Designing a minibinder against a rhodanese domain-containing protein

The target is a rhodanese domain-containing protein from Alphaproteobacteria: MLSRRQTFGLFASSTLLAYSPAWADNHDVWALDTLHDALKSDLARLVDIRRPEEWQDTGVAEGAWPIDMTHPRFGERLFAARDLAAGRPVALICRTGHRSGLVMSKLREAKTAGFVDAVGGMLGAPGRSGWIEQGLPTVTREAALAALPSELA

The starting binder: MKKKEVEKQLKKLEKEYEKLKKKYEILEKSEDEEVSEEMLEEVEKEIKKAKKLLDSFNIEEYSADDFPLGEIVYKLKRLLKVLEELYEEFK

A model of the two together, with the target as the first chain:
């Protein structure tokens, strides 16, 4: 049984709740406004797992690392991203939340910590607005790729 | 079928990772005077073995989301890079 004192009794300020421990599965799904606040505060990292055509079509969330999930080295790059995050959660965003949810399911199956799901994706889904509809900032595909650390290319 | 093949590759890569890690730990703790030519030859042999294993491993034969394989391949490549840099300091 989780003690109130062990997790919630050490309650930091409400602004720190967005950075929940990776061992709690329900805490690995983040709303996009929470994610954006965390990115601005340097408390999270973001990976856009969509295909390059999708980065071109919509742009990439500002600050995100574009890492194509269909690339054979996707797994290697994802773990390199976690290392670069230096203990920060790494959020995964796709178009609607479906693909990132599948990736999270595989990561949980592998008992892998350090990742969270950016629910709603870039474009949203029925009943759930996405990054773009929420007016959150984007950059061009070219700008995102130029900012991509060489370890992730 | 695929699960058994993944498990075989995982064991092979993990075994090599542990061997490299032991070499790295020994070399990291050593002073210049403590490092023999024989020790450096053993490290060089293991570096070459790890490179050969990675070169023969074709990630494209496995799913991009086979995360245990992705993790060990990443860790092995990173350790190999660090060990090579350390080896060159003693060579």
């Amino acid at each position: 049984m989780l003690s109130r004192r062990q997790t919630f009794g050490l309650f930091a300020s409400s602004t720190l709740l967005a950075y929940s421990p990776a061992w709690a599965d329900n805490h690995d799904v983040w709303a996009l406004d929470t994610l954006h606040d965390a990115l601005k505060s340097d408390l999270a990292r973001l990976v856009d797992i969509r295909r390059p055509e999708e980065w071109q079509d919509t742009g990439v969330a500002e600050g995100a690392w574009p890492i194509d999930m269909t690339h054979p080295r996707f797994g290697e790059r994802l773990f390199a991203a976690r290392d670069l995050a230096a203990g920060r959660p790494v959020a995964l965003i796709c178009r609607t939340g479906h693909r990132s949810g599948l990736v999270m399911s595989k990561l949980r199956e592998a008992k892998t910590a350090g990742f969270v799901d950016a629910v709603g994706g870039m474009l949203g889904a029925p009943g759930r607005s996405g990054w773009i509809e929420q007016g959150l900032p984007t950059v061009t595909r070219e700008a995102a790729l130029a900012a991509l650390p060489s370890e992730l290319a | 079928m695929k699960k058994k093949e993944v498990e075989k590759q995982l064991k092979k890569l993990e075994k090599e990772y542990e061997k490299l890690k032991k070499k790295y730990e020994i070399l990291e703790k050593s002073e210049d005077e403590e490092v023999s030519e024989e020790m450096l030859e053993e490290v060089e042999k293991e570096i070459k073995k790890a490179k050969k294993l990675l070169d023969s491993f074709n990630i494209e034969e496995y799913s991009a989301d086979d995360f245990p394989l992705g993790e060990i391949v990443y860790k092995l490549k990173r350790l190999l890079k660090v060990l090579e840099e350390l080896y060159e300091e003693f060579k």

All structures and outcomes here are model predictions, and none has been checked by experiment.

With the starting binder as the template, what do the swaps P68A, E71D and K77M do? All lie in the binder's third helix, where P68 touches target A110, E71 rests on target F79 and forms a salt bridge with target R82, and K77 pairs with target E76 near the like charge of target R73.

Prediction: Predicted binding is far weaker, so the template stays. The variant has no reliable docking position. Shortening one charged side chain and neutralizing another may cost both salt bridges.

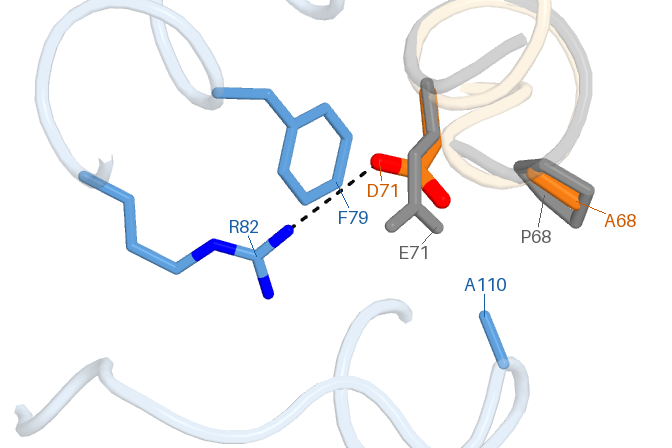
Binder swaps E71D and P68A beside target F79, R82 and A110, with old side chains gray, new ones orange and target residues blue. In every panel, a dashed line is a polar contact in that particular model; only those that persist from model to model count as bonds in the text.

What about A64T, F67R and E71Q? The binder's loop residue A64 only grazes the target around P72, while F67 nestles among target F74, G75, L78, F79, V103, K106 and L107. Binder E71 pairs with target R82.

Prediction: Predicted affinity is much lower, and no dependable complex emerges. A likely cause is the charged arginine in a mostly hydrophobic pocket, though glutamine also removes the charge at position 71.

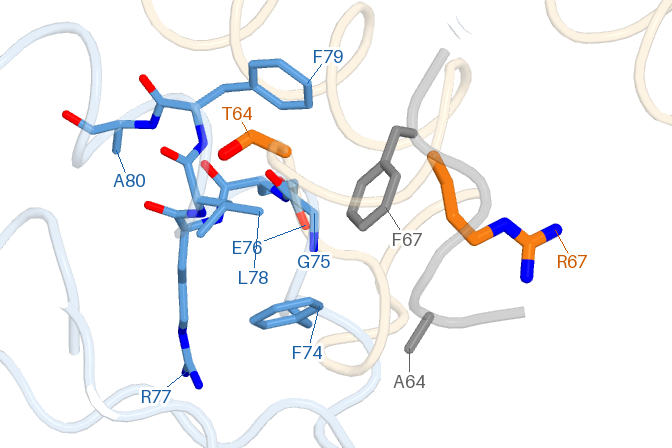
F67R and A64T overlaid on the template's pose, near target F74, G75, L78 and F79.

How does the binder fare with D65P, F67Y and R78Q? Its D65 lies against target K106, F67 fills the pocket, and R78 forms a salt bridge with target D83.

Prediction: This variant is predicted to bind far worse, and its placement is uncertain. Tyrosine's hydroxyl may be costly to bury, but a stiffened loop or the missing salt bridge could also be responsible.

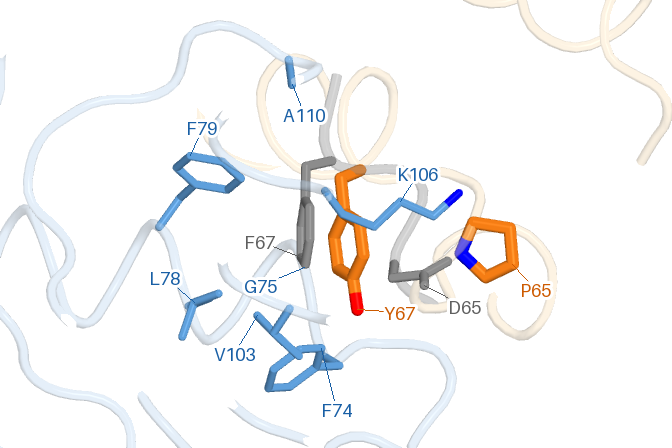
F67Y and D65P overlaid on the template's pose, near target F74, F79, V103 and K106.

What follows from I59V, E71D and Y74L? Binder I59 touches target P72, and E71 reaches target F79 and R82. Binder Y74 lies across target E76, F79, A80 and D83, hydrogen bonding to the last.

Prediction: Predicted binding is sharply reduced, with no trustworthy arrangement of the chains. Every swap shortens a side chain, so reach may matter, and leucine cannot make tyrosine's hydrogen bond.

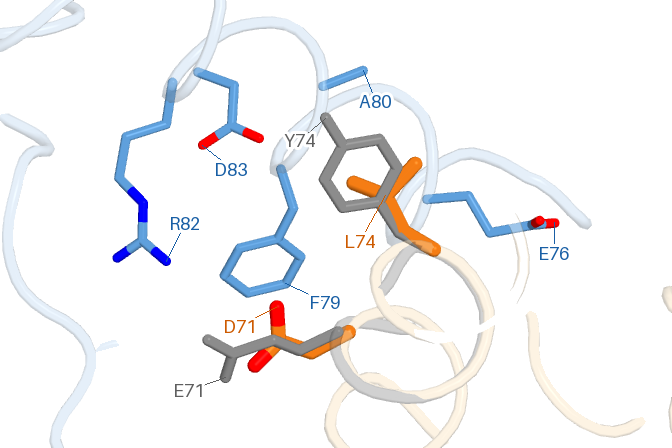
Y74L and E71D overlaid on the template's pose, near target E76, F79, R82 and D83.

What do K2N, D65M and V73Y bring? Binder K2 has no lasting contact with the target, D65 leans on target K106, and V73 touches target E76.

Prediction: Predicted binding is stronger, and this variant becomes the template. M65 reaches target L102 and V103 as well as K106, Y73 stays on target E76, and N2 remains free. Binder I59 leaves target P72, but A64 settles there and makes a backbone-to-backbone hydrogen bond with target G75, while R78 presses against target D83. Methionine plausibly suits the pocket's hydrophobic rim better than aspartate, though its effect is not isolated.

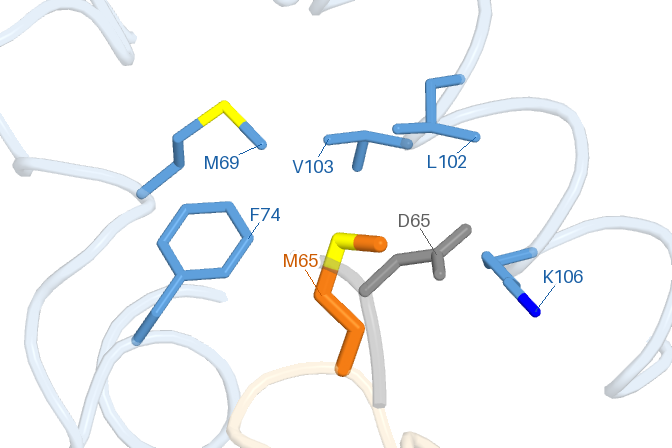
D65M with target M69, F74, L102, V103 and K106.

How does this template respond to E28L, F67S and Y74M? E28, in the binder's first helix, brushes target R5. Binder F67 occupies the pocket, and Y74 spans the target helix from E76 to D83.

Prediction: The swaps are predicted to diminish binding greatly, and the binder finds no clear seat. Serine probably leaves the pocket largely empty, while methionine gives up tyrosine's ring and hydroxyl.

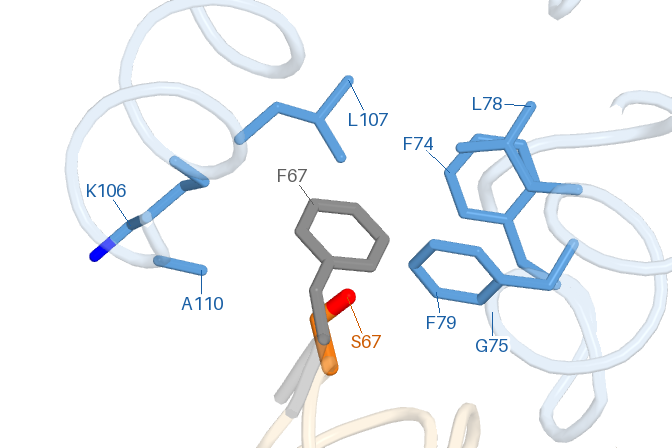
F67S overlaid on the template's pose, near target F74, L78, F79 and L107.

What happens with P68E, G70A and E84K, all in the third helix? Binder P68 touches target A110, G70 skims target E76 and F79, and E84 has no regular partner.

Prediction: Predicted affinity is higher, and all three swaps join the template. A70 sits against target G75 and F79, E68 only grazes target A110, and K84 stays out of contact. Binder E60 gains a salt bridge with target R73. Alanine may fill a small gap and steady the helix, although the swaps could share the credit.

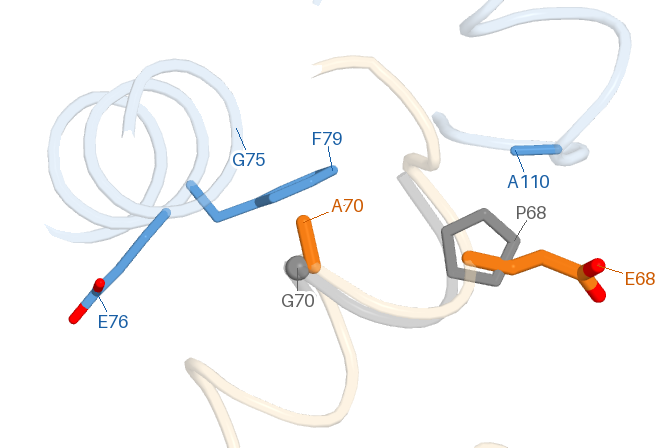
G70A and P68E with target G75, E76, F79 and A110.

Where do E31Y, F67E and V82W lead? The binder's loop residue E31 makes no consistent contact, F67 sits in the pocket, and V82 touches target F11.

Prediction: Predicted binding is far weaker, without a credible docked structure. Burying glutamate among hydrophobic residues is the likeliest problem, and the bulky tryptophan may add to it.

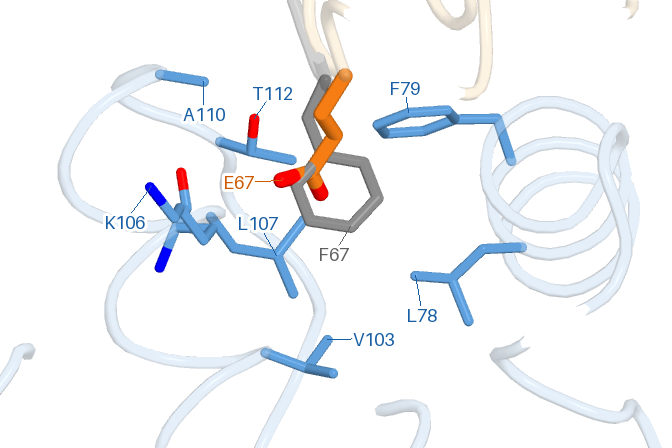
F67E overlaid on the template's pose, near target L78, F79, V103 and L107.

What is the effect of E28R, E68K and R78V? Binder E28 now has no stable contact, E68 skims target A110, and R78 touches target F11 while pairing with target D83.

Prediction: Predicted binding is essentially unchanged, and the template is kept. K68 rests on target A110, while R28 and V78 engage nothing consistently. The salt bridge from position 78 therefore seems dispensable, unless another swap offsets its loss.

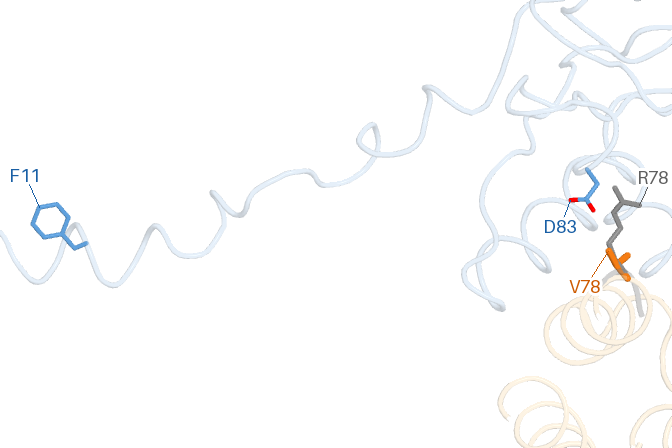
R78V with target F11 and D83.

What if the swaps are Y17Q, E60M and V82L? Binder Y17 has no steady partner, E60 lies along target P72 and R73 and bridges to the latter, and V82 meets target F11.

Prediction: The variant is predicted to bind worse. The binder shifts, M60 keeps only target P72, and neither Q17 nor L82 holds a contact. Binder A64 loses its hydrogen bond, M65 leaves target F74, and K75 approaches the like charge of target R82. Losing the salt bridge may loosen the loop, though the swap at 82 could contribute.

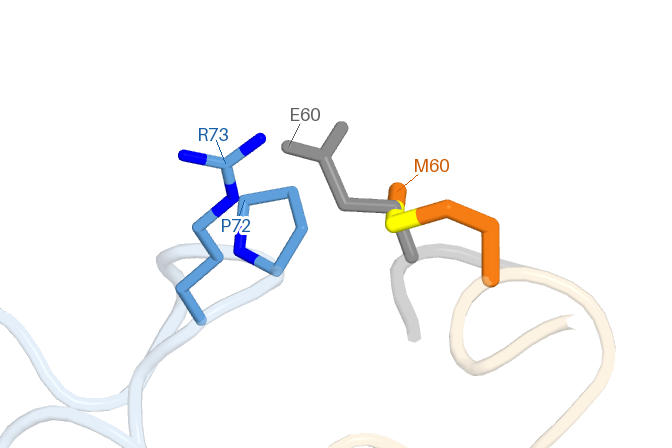
E60M with target P72 and R73.

How do E71I, R78M and E89D play out? Binder E71 and R78 form salt bridges with target R82 and D83, respectively, and E89 lightly brushes target R4 and F8.

Prediction: Predicted affinity is far lower, and the binder cannot be placed reliably. Since R78 has already been replaced without evident cost, suspicion falls mainly on the loss of E71.

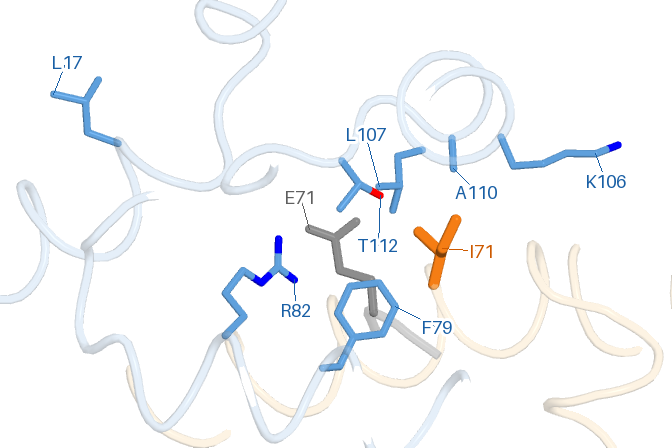
E71I with target residues including F79, R82 and T112.

And E28Y, E60A and E71L? Binder E28 is unengaged, E60 contacts target P72 and R73, and E71 contacts target F79 and R82.

Prediction: Predicted binding is greatly reduced. Y28 picks up target R4 and F8, A60 still touches target P72, and L71 still touches target F79. However, the salt bridges to target R73 and R82 are gone, along with binder A64's hydrogen bond. Nonpolar contact apparently cannot replace these polar links.

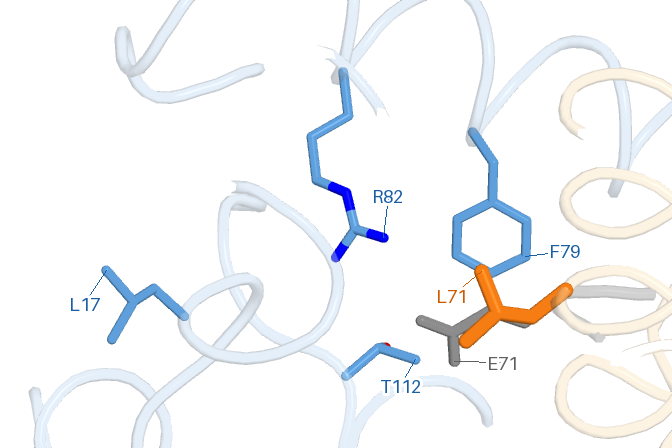
E71L with target L17, F79, R82 and T112.

What comes of E68V, Y73W and R78H? Binder E68 just reaches target A110, Y73 lies on target E76, and R78 meets target F11 and D83.

Prediction: Predicted binding is weaker. V68 rests on target A110 and W73 keeps target E76, but H78 hardly reaches target D83. The binder moves, and its E60 loses the salt bridge with target R73. That loss may explain the result, though the contacts do not reveal which swap causes the movement.

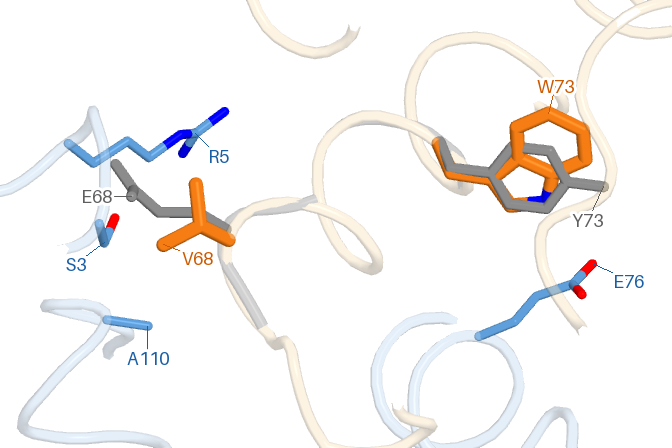
E68V and Y73W near target E76 and A110, with the template overlaid on the variant's pose.

How do E28D, A70G and L79S affect the binder? Its E28 has no persistent contact, A70 sits against target G75 and F79, and L79 touches target F11.

Prediction: Together they are predicted to diminish binding severely, leaving no well-defined complex. Glycine and serine both strip away nonpolar contact, and both may destabilize the third helix.

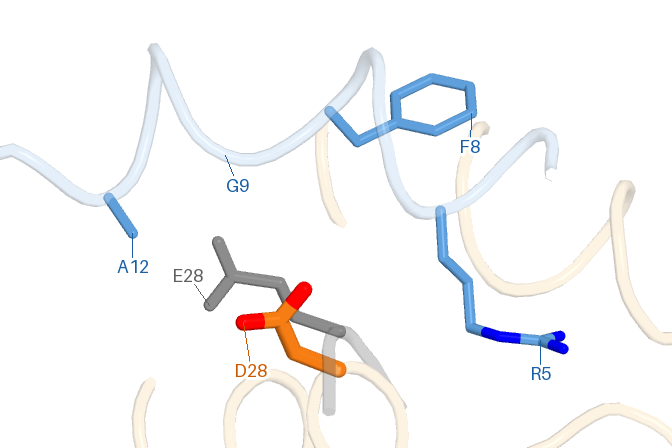
E28D overlaid on the template's pose, near target R5, F8, G9 and A12.

What about Y74W, K75M and R78F? Binder Y74 covers target E76, F79 and A80 and hydrogen bonds to target D83. Binder K75 grazes target F11, and R78 contacts target F11 and D83.

Prediction: Predicted affinity is much lower, and the docking is uncertain. Tryptophan may not fit where tyrosine does, and the variant replaces both the tyrosine and the arginine that partner target D83.

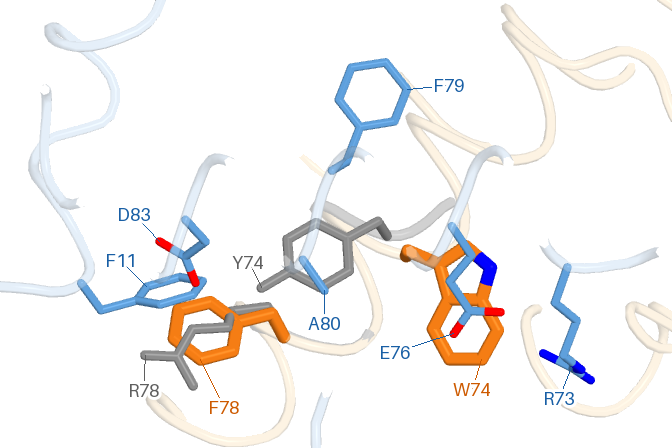
Y74W and R78F overlaid on the template's pose, near target F11, E76, F79 and D83.

What do E60R, Y73R and E89D change? Binder E60 pairs with target R73, Y73 leans on target E76, and E89 skims target R4 and F8.

Prediction: Predicted binding is reduced. Binder R73 gains a salt bridge with target E76, but R60 and D89 hold no contact, and A64 loses its hydrogen bond. Target R73 probably repels the arginine at position 60, at a cost the new bridge does not repay.

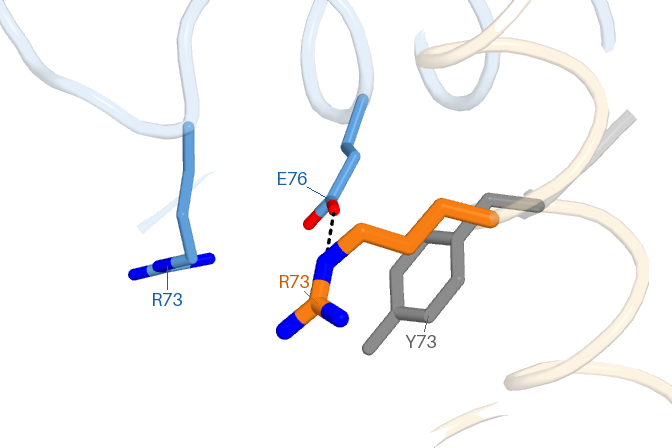
Binder swap Y73R with target R73 and E76.

How does a variant with S30E, F67V and E71Y compare? The binder's loop residue S30 brushes target R5, F67 fills the pocket, and E71 meets target F79 and R82.

Prediction: It is predicted to bind far worse and has no convincing placement. Valine is probably too small for the pocket, and tyrosine cannot supply the charge that pairs with target R82.

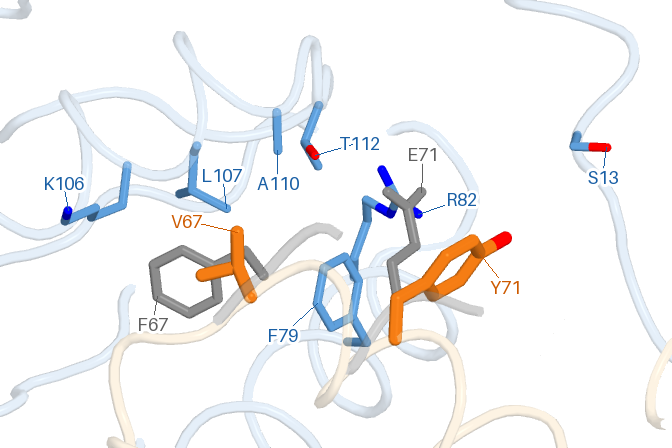
F67V and E71Y with target residues including F79, R82, K106 and L107.

What results from A64S, M65I and E68P? Binder A64 touches target P72 and hydrogen bonds to target G75, M65 covers target F74, L102, V103 and K106, and E68 grazes target A110.

Prediction: Predicted affinity is lower. S64 keeps alanine's contacts and P68 rests on target A110, but I65 loses target L102 and V103, and binder E60 loses its salt bridge. Branched isoleucine seems to lack methionine's reach, although the other swaps may also disturb the loop.

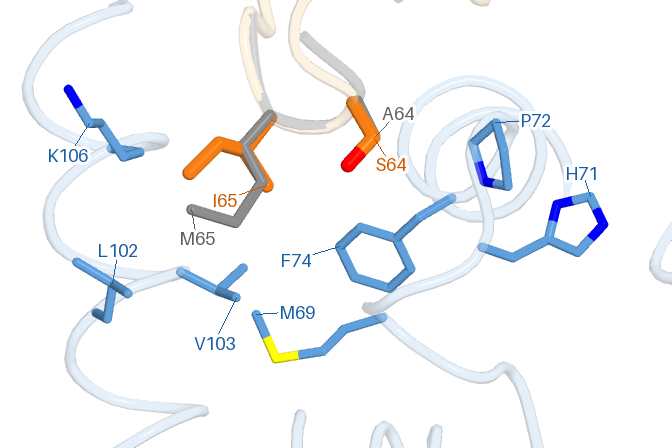
A64S and M65I with target residues including P72, F74, L102, V103 and K106.

The best design overall carries K2N, D65M, P68E, G70A, V73Y and E84K, and is predicted to bind far better than the start, with a confidently modelled interface: MNKKEVEKQLKKLEKEYEKLKKKYEILEKSEDEEVSEEMLEEVEKEIKKAKKLLDSFNIEEYSAMDFELAEIYYKLKRLLKVLKELYEEFK

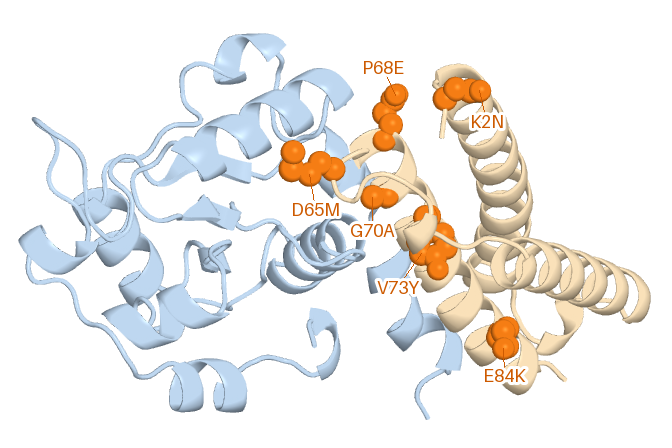
The final complex, with the target pale blue, the binder pale orange and side chains that differ from the start as orange spheres.

The predictions favor an interface built on the binder's third helix and the loop before it. At its center, phenylalanine at position 67 fills the pocket lined by target F74, L78, F79, V103 and L107. Glutamate at 71 pairs with target R82, and tyrosine at 74 lies on target F79 while hydrogen bonding to target D83. Every variant that replaces one of these has far weaker predicted binding, though always in company with other swaps.

Around that core, the predictions favor a long, flexible hydrophobic side chain such as methionine at 65, alanine at 70, glutamate at 60 facing target R73, and a loop that lets the backbone at 64 bond to target G75. The best design also places Y73 and K77 against target E76, and L79 and V82 against target F11. Positions 68 and 78 appear more forgiving, although only one variant altering both breaks even.

The predictions argue against charged, polar or small residues at 67, a shortened or neutral side chain at 71, and removing the negative charge at 60. In these variants, new contacts at the edge of the interface do not make up for losing the salt bridges from 60 and 71.